Designing a minibinder for an ascorbate-specific PTS EIIA component

How do you cover a protein surface where greasy side chains sit right beside charged ones? Burying the grease is favorable, but burying a charge without a partner costs energy. Our site, on the ascorbate-specific PTS system EIIA component from Thermoprotei, poses this problem across a patch of helices and loops.

Here is the target: MACSYNEIWKAVEERIKVVEVVSDWKEAVILAGKLLQRDNCIEESYIEGMIKTCQELGPYIAIAPGLAIPHARPEEGAQKTCFSILVVRKGVNFGSHNDPVYIVVAFSSPDKKSHLKFLQVLAELFANKGEQIVNSLREAKNTYEALSILRELL

And here is the starting binder, 69 residues long: ESEIERIYRRVYRRHRGRLTPSQRIQFRKFMRNLVKYLEGLLDDDDIDEEVADLIEQIFETFVRIPISQ

Backbone model:
């Protein structure tokens, strides 16, 4: 592994949510963002920014099979480095060739370089274990199962 | 043409020769999403040498996904 996955999962430990279904991609983005907002990682304006970015880029934020990474620019309301994971067991369509999306990762950072560094870590994780992570997390019935799966795979 | 697109094309050229026609299509589809992601985050003025190297590393890492099918 090119970097420490333990640091990421420690930061996300309380920011994982498992849901059976969402009404659409917008609900998925909002739920993932609310986990960040709850911990003061972002302001409400950041969630608004993520929705705007998804509307502009839509299918493109589904950047790998089963994975979407909605984001906004840090100046739109990111306060500190945080990471959240929403698992949508039934999947949700963003309109991409990578649909259905089962894993929505929202993250914030105080600056764009830090954002890129976390994206690099996610890239390594997904390139090495992405299919396994998606297939295993889809089976999680709750947050505790999802965390157990992630710890075992990392 | 954005700096991100220039970096993408450099990575694509590096891999293109060892890809089948089907893999080239999947490569372009997959990586186009990542290019748009980065354009949503960064302007050209944000991209100094360190940021450009990091973007290239991200592209090189993500390219393994469509090639590994």
């Amino acid at each position: 592994m090119a970097c420490s996955y333990n640091e990421i999962w420690k930061a996300v430990e309380e920011r994982i949510k498992v849901v059976e279904v969402v009404s659409d991609w917008k609900e998925a983005v909002i739920l993932a963002g609310k986990l960040l907002q709850r911990d003061n990682c972002i302001e409400e304006s950041y969630i608004e920014g993520m929705i705007k970015t998804c509307q502009e880029l839509g299918p493109y934020i589904a950047i790998a099979p089963g994975l979407a990474i909605p984001h906004a620019r840090p100046e739109e309301g990111a306060q500190k480095t945080c990471f959240s994971i929403l698992v949508v067991r039934k999947g949700v369509n963003f309109g991409s060739h990578n649909d259905p999306v089962y894993i929505v990762v929202a993250f914030s950072s105080p600056d764009k370089k830090s954002h890129l560094k976390f994206l690099q870590v996610l890239a390594e994780l997904f390139a090495n274990k992405g299919e396994q992570i998606v297939n295993s997390l889809r089976e999680a019935k709750n947050t505790y199962e999802a965390l157990s799966i992630l710890r075992e795979l990392l | 043409e954005s700096e991100i697109e220039r970096i993408y094309r450099r990575v694509y050229r590096r891999h293109r020769g060892r890809l089948t026609p089907s893999q080239r299509i999947q490569f372009r589809k997959f990586m186009r999403n990542l290019v748009k992601y980065l354009e949503g985050l960064l302007d050209d003025d944000d991209i100094d040498e360190e940021v450009a190297d990091l973007i290239e590393q991200i592209f090189e890492t993500f390219v393994r996904i469509p090639i590994s099918q």

Every structure and outcome here reflects a prediction model's picture of the interface, with nothing measured at the bench. Each round makes a few swaps in the binder and is compared with the parent sequence, the best design up to that point.

Round 1. We begin with G40->M and I65->R. G40 hydrogen-bonds through its backbone to target R73, and I65 rests on target F126 and A127. The pair is a predicted loss for binding. M40 keeps the backbone bond and reaches target T53, L57 and Y60, while R65 trades target F126 for P65. Putting a charge on a hydrophobic patch may cost more than the methionine adds.

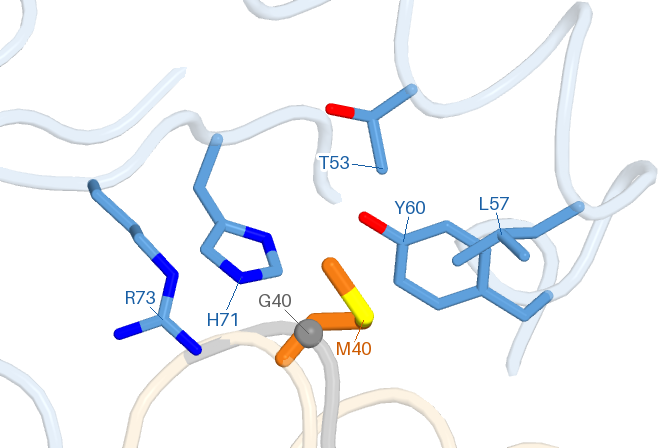
G40->M near target L57, Y60 and R73, with the old side chain gray, the new one orange and target residues blue. Dashes in these pictures mark polar contacts in a single prediction; the discussion ignores those that don't recur across predictions.

Round 2. Next come F30->G, N33->K, L41->I and L42->I. On the target, F30 touches I63 and A64, N33 meets Y60 and the A62 backbone, L41 covers H71, H115 and L116, and L42 covers K112 and L116. This variant is modelled as a worse binder than the parent sequence. I41 keeps its partners, but I42 only grazes target L116, K33 loses the backbone bond, and G30 offers just a backbone bond to target Y60. Thinner packing is a plausible cause.

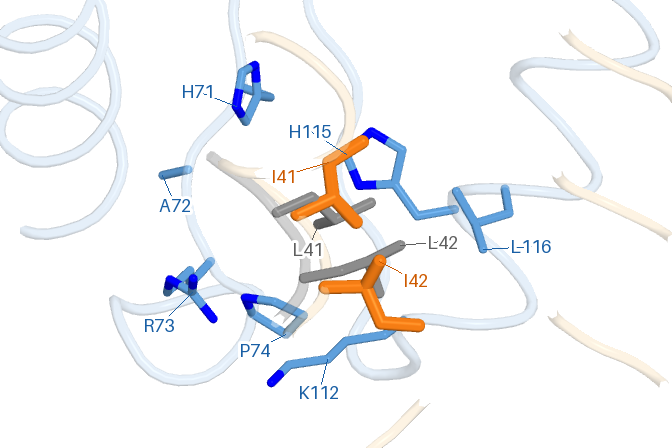
L41->I and L42->I beside target H71, K112, H115 and L116.

Round 3. Now take E50->W and I65->V. E50 forms a salt bridge with target K113, and I65 lies against target F126 and A127. With these swaps built in, the target is expected to find the binder a far looser partner. The model cannot settle on a reliable arrangement, so we have no new contacts to read. Tryptophan cannot make a salt bridge, which may be part of the trouble.

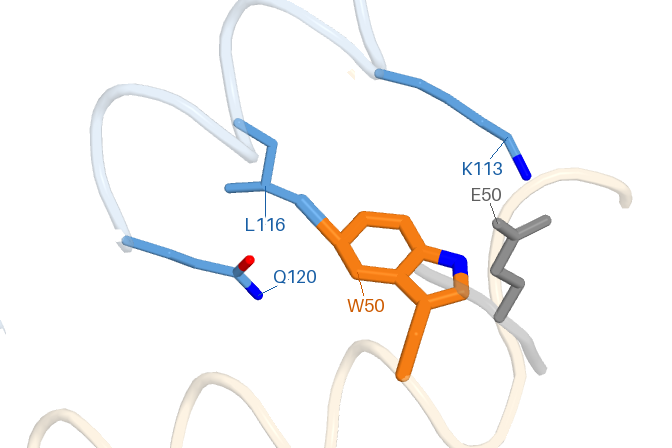
E50->W with target K113, L116 and Q120.

Round 4. E39->L replaces a residue whose backbone bonds to target R73, and E50->L replaces the partner of target K113. The binder ends up binding much worse in the prediction. L39 hardly reaches R73, L50 touches K113 without pairing with its charge, and binder L41 and I58 come off target L116. Removing two acids from a binder facing basic residues probably weakens the attraction.

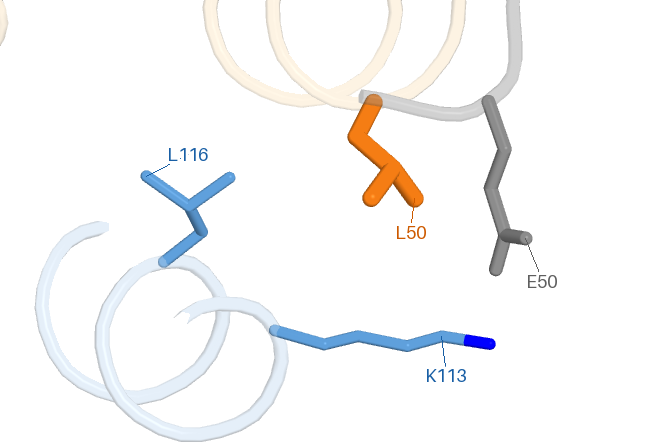
E50->L beside target K113 and L116.

Round 5. Consider L34->F and K36->N. L34 just brushes target L119, and K36 leans on target Y60. The computed result is a loss for binding. F34 reaches target I63 and N36 stays on Y60, but binder F62 loses target I63 and L119. The new ring may displace a neighbor that was already doing the job.

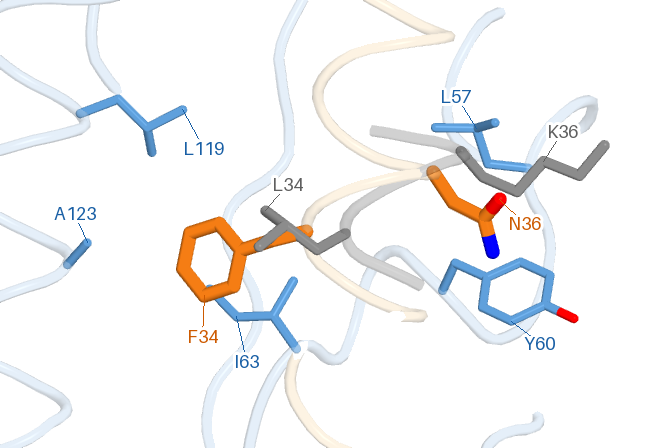
K36->N and L34->F near target Y60, I63 and L119.

Round 6. Here we have Q26->R, F30->Q, Y37->D and S68->K. Q26 and S68 make no lasting target contact. F30 touches target I63 and A64, while Y37 lies among target I63, I69, H71 and L119 and hydrogen-bonds to H115. The variant is predicted to be a better binder than the parent sequence, and takes its place. All four new residues hydrogen-bond to the target: R26 to H97, Q30 to the I63 backbone, D37 to H71, and K68 to the D99 backbone. Well-placed polar groups seem to repay the loss of two aromatic rings, though we cannot credit any single swap.

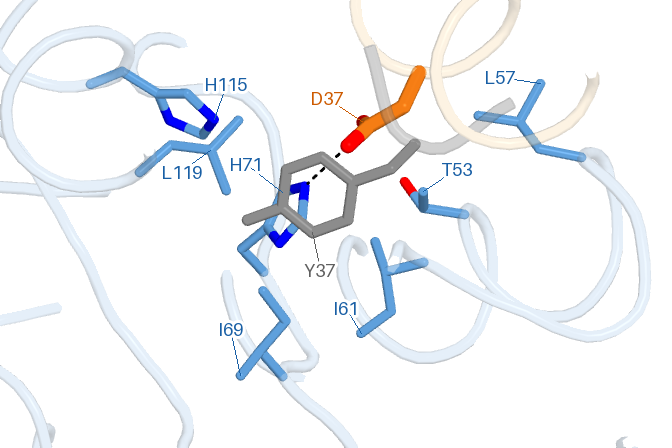
Y37->D among target L57, I69, H71 and H115.

Round 7. The swaps are N33->G and D37->E. N33 sits on target Y60, while D37 touches target L57 and bonds to H71. We expect the target to find this an essentially unchanged partner, so the parent sequence stays. The longer E37 bonds to target Y60, H71 and H115, G33 makes little contact, and binder Q30 bonds to the backbone of target Y60 and A62. Extra hydrogen bonds need not pay, perhaps because each replaces one to water.

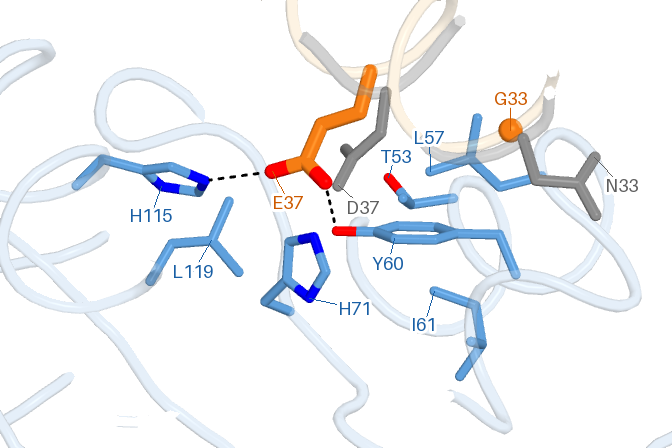
D37->E and N33->G near target L57, Y60, H71 and H115.

Round 8. E50->D and I65->V each shorten a side chain by one carbon. E50 pairs with target K113, and I65 now touches target I63, A64, A123 and A127. The modelled binder ends up binding worse. D50 has no stable target contact, and V65 retains only target I63 and A127. Reach probably matters here, since aspartate keeps the charge yet misses the lysine.

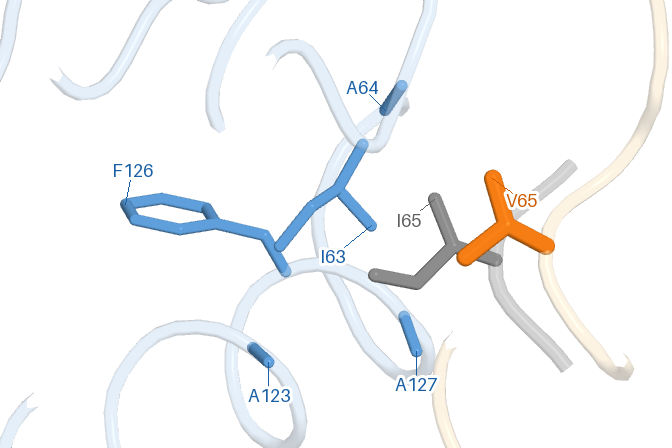
I65->V near target I63, A64, A123 and A127.

Round 9. We turn to L41->M and E50->I. L41 nestles among target P74, K112, H115 and L116, and E50 holds target K113. Together the swaps are a large predicted loss for binding. The binder shifts on the target, M41 loses L116, and I50 lands on L116, K117 and Q120. The salt bridge and the leucine's fit may both help keep the binder in register.

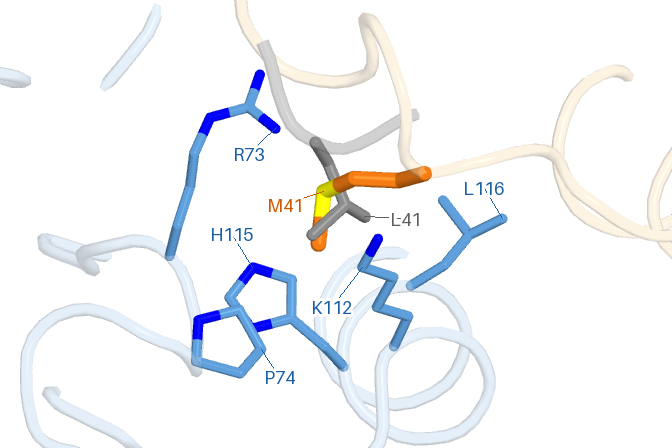
L41->M beside target P74, K112, H115 and L116.

Round 10. E50->F comes with L54->K. E50 is the partner of target K113, and L54 spans target L116, K117 and Q120. This variant is computed to be a far worse binder than the parent sequence. F50 merely rests on K113, and K54 keeps L116 and Q120 but loses K117. Removing an acid and adding a base is likely a poor match for this lysine-rich target helix.

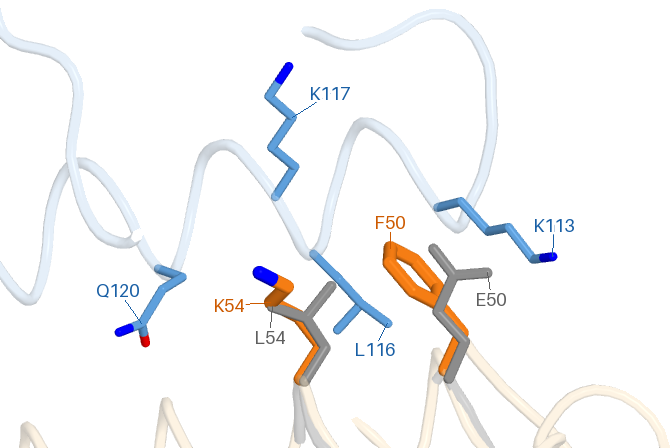
L54->K and E50->F facing target K113, L116, K117 and Q120.

Round 11. Now we try E50->R, at the salt bridge to target K113, and Q57->V, at a residue that only skims target Q120. The target should find this a much looser partner, according to the model. The binder repositions, with R50 on target L116 and K117 and bonded to Q120, and V57 on target A123 and E124. Repulsion between the arginine and target K113 could explain the move.

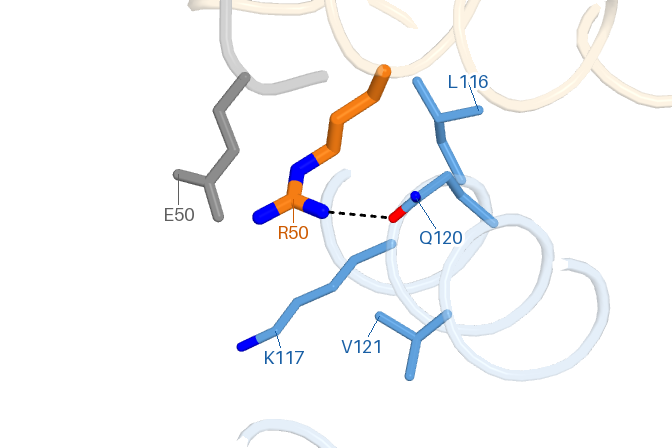
E50->R near target L116, K117 and Q120, with the old binder laid onto the new pose.

Round 12. This set is L38->F, L41->E, I67->V and K68->Q. On the target, L38 grazes L116 and L119, L41 fills the spot by P74, K112, H115 and L116, I67 grazes H97, and K68 touches P65, H97 and N98 and bonds to the D99 backbone. The binder ends up with far poorer predicted binding. F38 settles onto target L116 and L119, but E41 leaves P74 and L116, and V67 and Q68 make little or no contact. An acid may be unwelcome in the leucine's spot, even with basic target residues nearby.

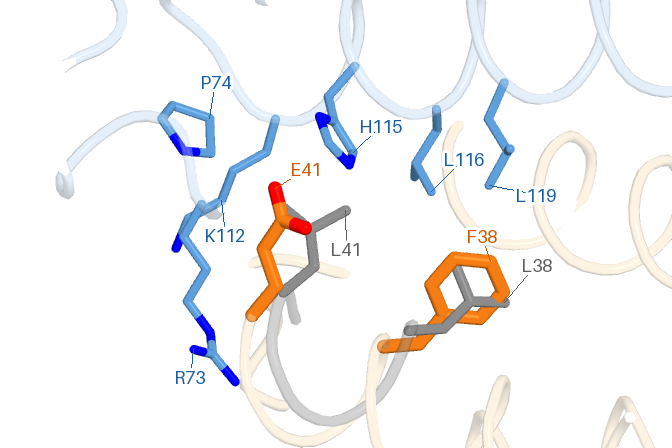
L41->E and L38->F near target R73, K112, H115, L116 and L119.

Round 13. Take D37->A and I58->M. D37 touches target L57 and bonds to H71, and I58 covers target L116, L119 and Q120. The modelled outcome is a large loss for binding. M58 keeps those partners and adds a backbone bond to Q120, whereas A37 scarcely reaches H71. The missing histidine bond is the likelier cause, although methionine's flexibility could also carry a cost.

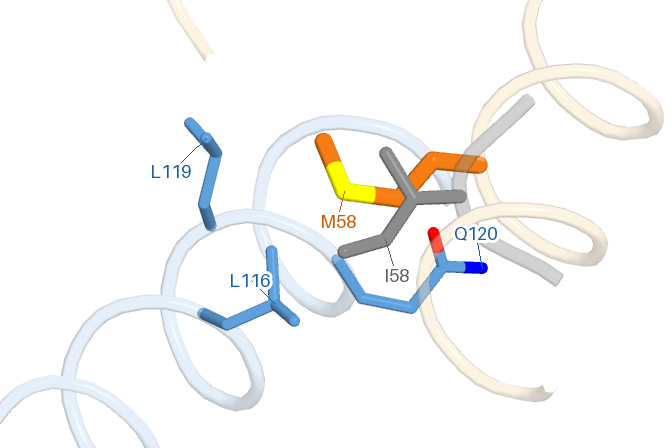
I58->M against target L116, L119 and Q120.

Round 14. Here N33->G is paired with P66->E. N33 rests on target Y60, and P66 lightly touches target A64 and P65. The variant is predicted to bind better than the parent sequence, and we carry it forward. G33 and E66 make only glancing contacts. But binder Q30 trades its bond to the target I63 backbone for bonds to the Y60 and A62 backbone, as in round 7, and binder I55 reaches target L116. Glycine may make room for Q30, and removing proline may relax the binder's third helix, but neither swap is tested alone.

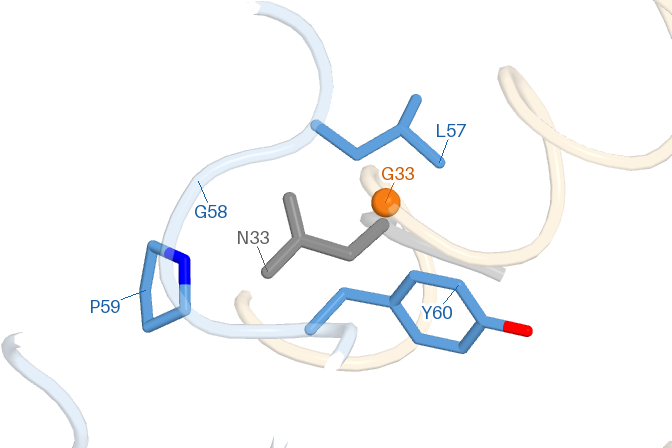
N33->G beside target L57, P59 and Y60.

Round 15. Next are T61->Y and R64->H. T61 touches target A123 and hydrogen-bonds to Q120 and E124, and R64 forms a salt bridge with that same E124. The target is expected to find this about as tight a partner as before, and the parent sequence stands. Y61 lies across target A123, E124 and A127, H64 grazes A127, and binder Q57 picks up a bond to target Q120. Broader packing apparently offsets the lost polar links.

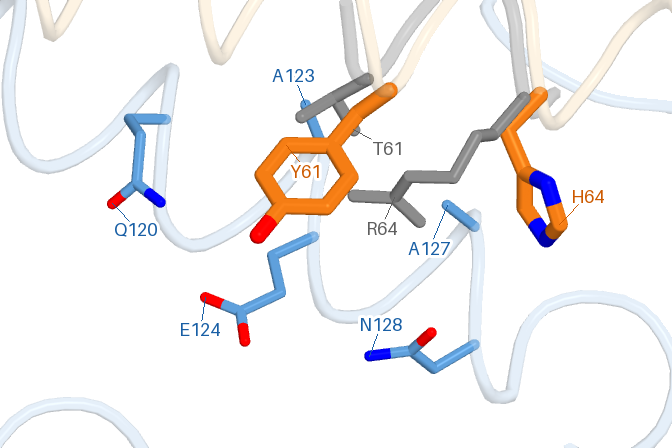
T61->Y and R64->H near target Q120, A123, E124 and A127.

Round 16. The swaps are V51->W and I65->V. V51 has only faint contact with target K113 and L116, while I65 sits on target A64 and A127. In the prediction, the binder ends up binding far worse. V65 keeps both partners, and W51 presses on target K112, K113 and L116, while binder I55 loses L116. Crowding by the tryptophan is possible, but the contacts do not really explain so large a drop.

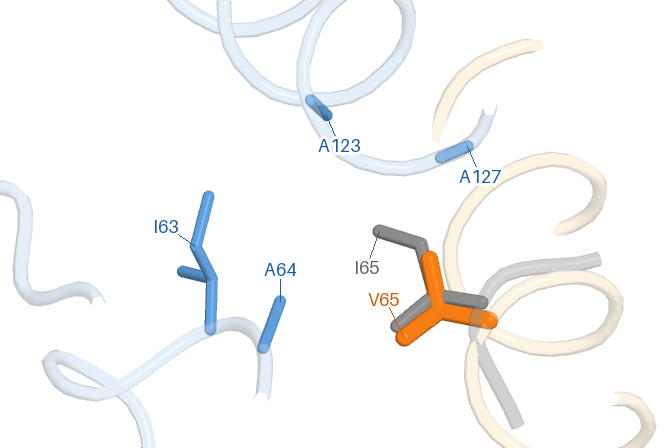
I65->V near target A64, A123 and A127.

Round 17. We make K29->T, L38->I, L41->I and L54->F. On the target, K29 brushes P59, L38 brushes L116 and L119, L41 touches P74, K112, H115 and L116, and L54 spans L116, K117 and Q120. The set is a computed loss for binding. T29 makes no lasting contact, I38 rests on target L116, and F54 keeps its partners. I41 loses target P74 and L116, and binder E50 loses its salt bridge, suggesting that shape matters even among hydrophobic side chains.

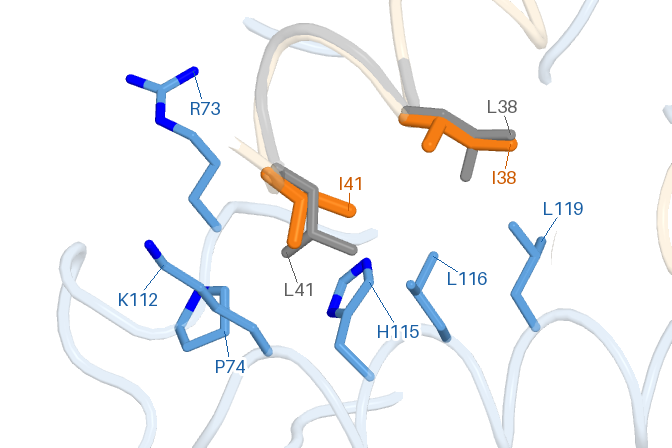
L41->I and L38->I near target P74, K112, H115 and L116.

Round 18. Consider Q30->L, L38->I, L41->Y and I55->W. Q30 bonds to the backbone of target Y60 and A62, L38 grazes target L116 and L119, L41 occupies its spot by target P74, K112, H115 and L116, and I55 touches L116 too. This variant is modelled as a much worse binder than the parent sequence. L30 touches target Y60 and I63 without the hydrogen bonds, Y41 trades target L116 for R73, I38 only skims target H115, and W55 stays on L116. Lost bonds and added bulk probably both contribute.

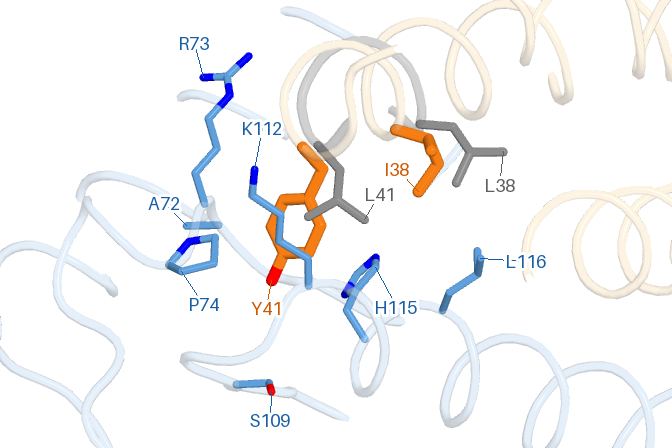
L41->Y and L38->I near target R73, P74, H115 and L116.

The best design overall is the one from round 14. It carries Q26->R, F30->Q, N33->G, Y37->D, P66->E and S68->K, has a confidently modelled interface, and is predicted to bind better than the starting design.

Its sequence is: ESEIERIYRRVYRRHRGRLTPSQRIRFRKQMRGLVKDLEGLLDDDDIDEEVADLIEQIFETFVRIEIKQ

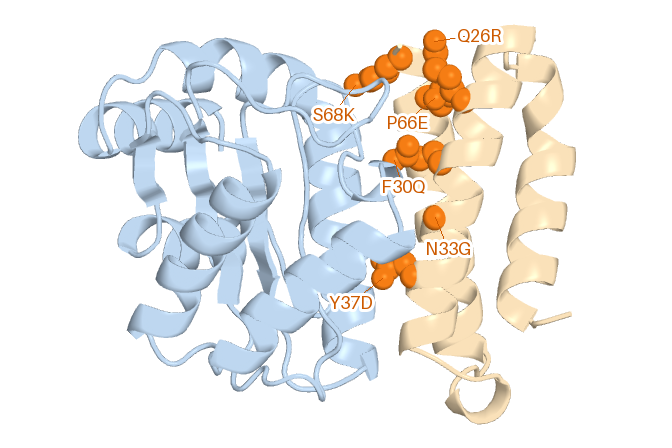
The whole final complex, with the target pale blue, the binder pale orange and the side chains that differ from the start as orange spheres.

So what does this target want? Since the swaps always come in groups, we are reading patterns. The predictions favor a hydrophobic core of moderate-sized side chains, with binder L41, L42, L54, I55 and I58 around target L116, and F62 and I65 reaching target I63, A64, A123 and A127. No variant that replaces L41 or I65 matches its parent.

Around that core, the predictions favor specific polar partners. The clearest is binder E50 opposite target K113, where every replacement belongs to a losing variant, even aspartate. Binder D46 likewise pairs with target K112. Binder position 37 suits an acid that can bond to target H71, and position 30 suits a glutamine that bonds to the target backbone, with glycine nearby at 33. Binder R26 by target H97 and K68 at the rim also belong to the favored set, while positions 61 and 64 tolerate a different chemistry over target E124.

What the predictions argue against is placing positive charge opposite the target's lysines, putting charges into the hydrophobic core, crowding its margins with large rings, and trading a well-placed polar group for grease.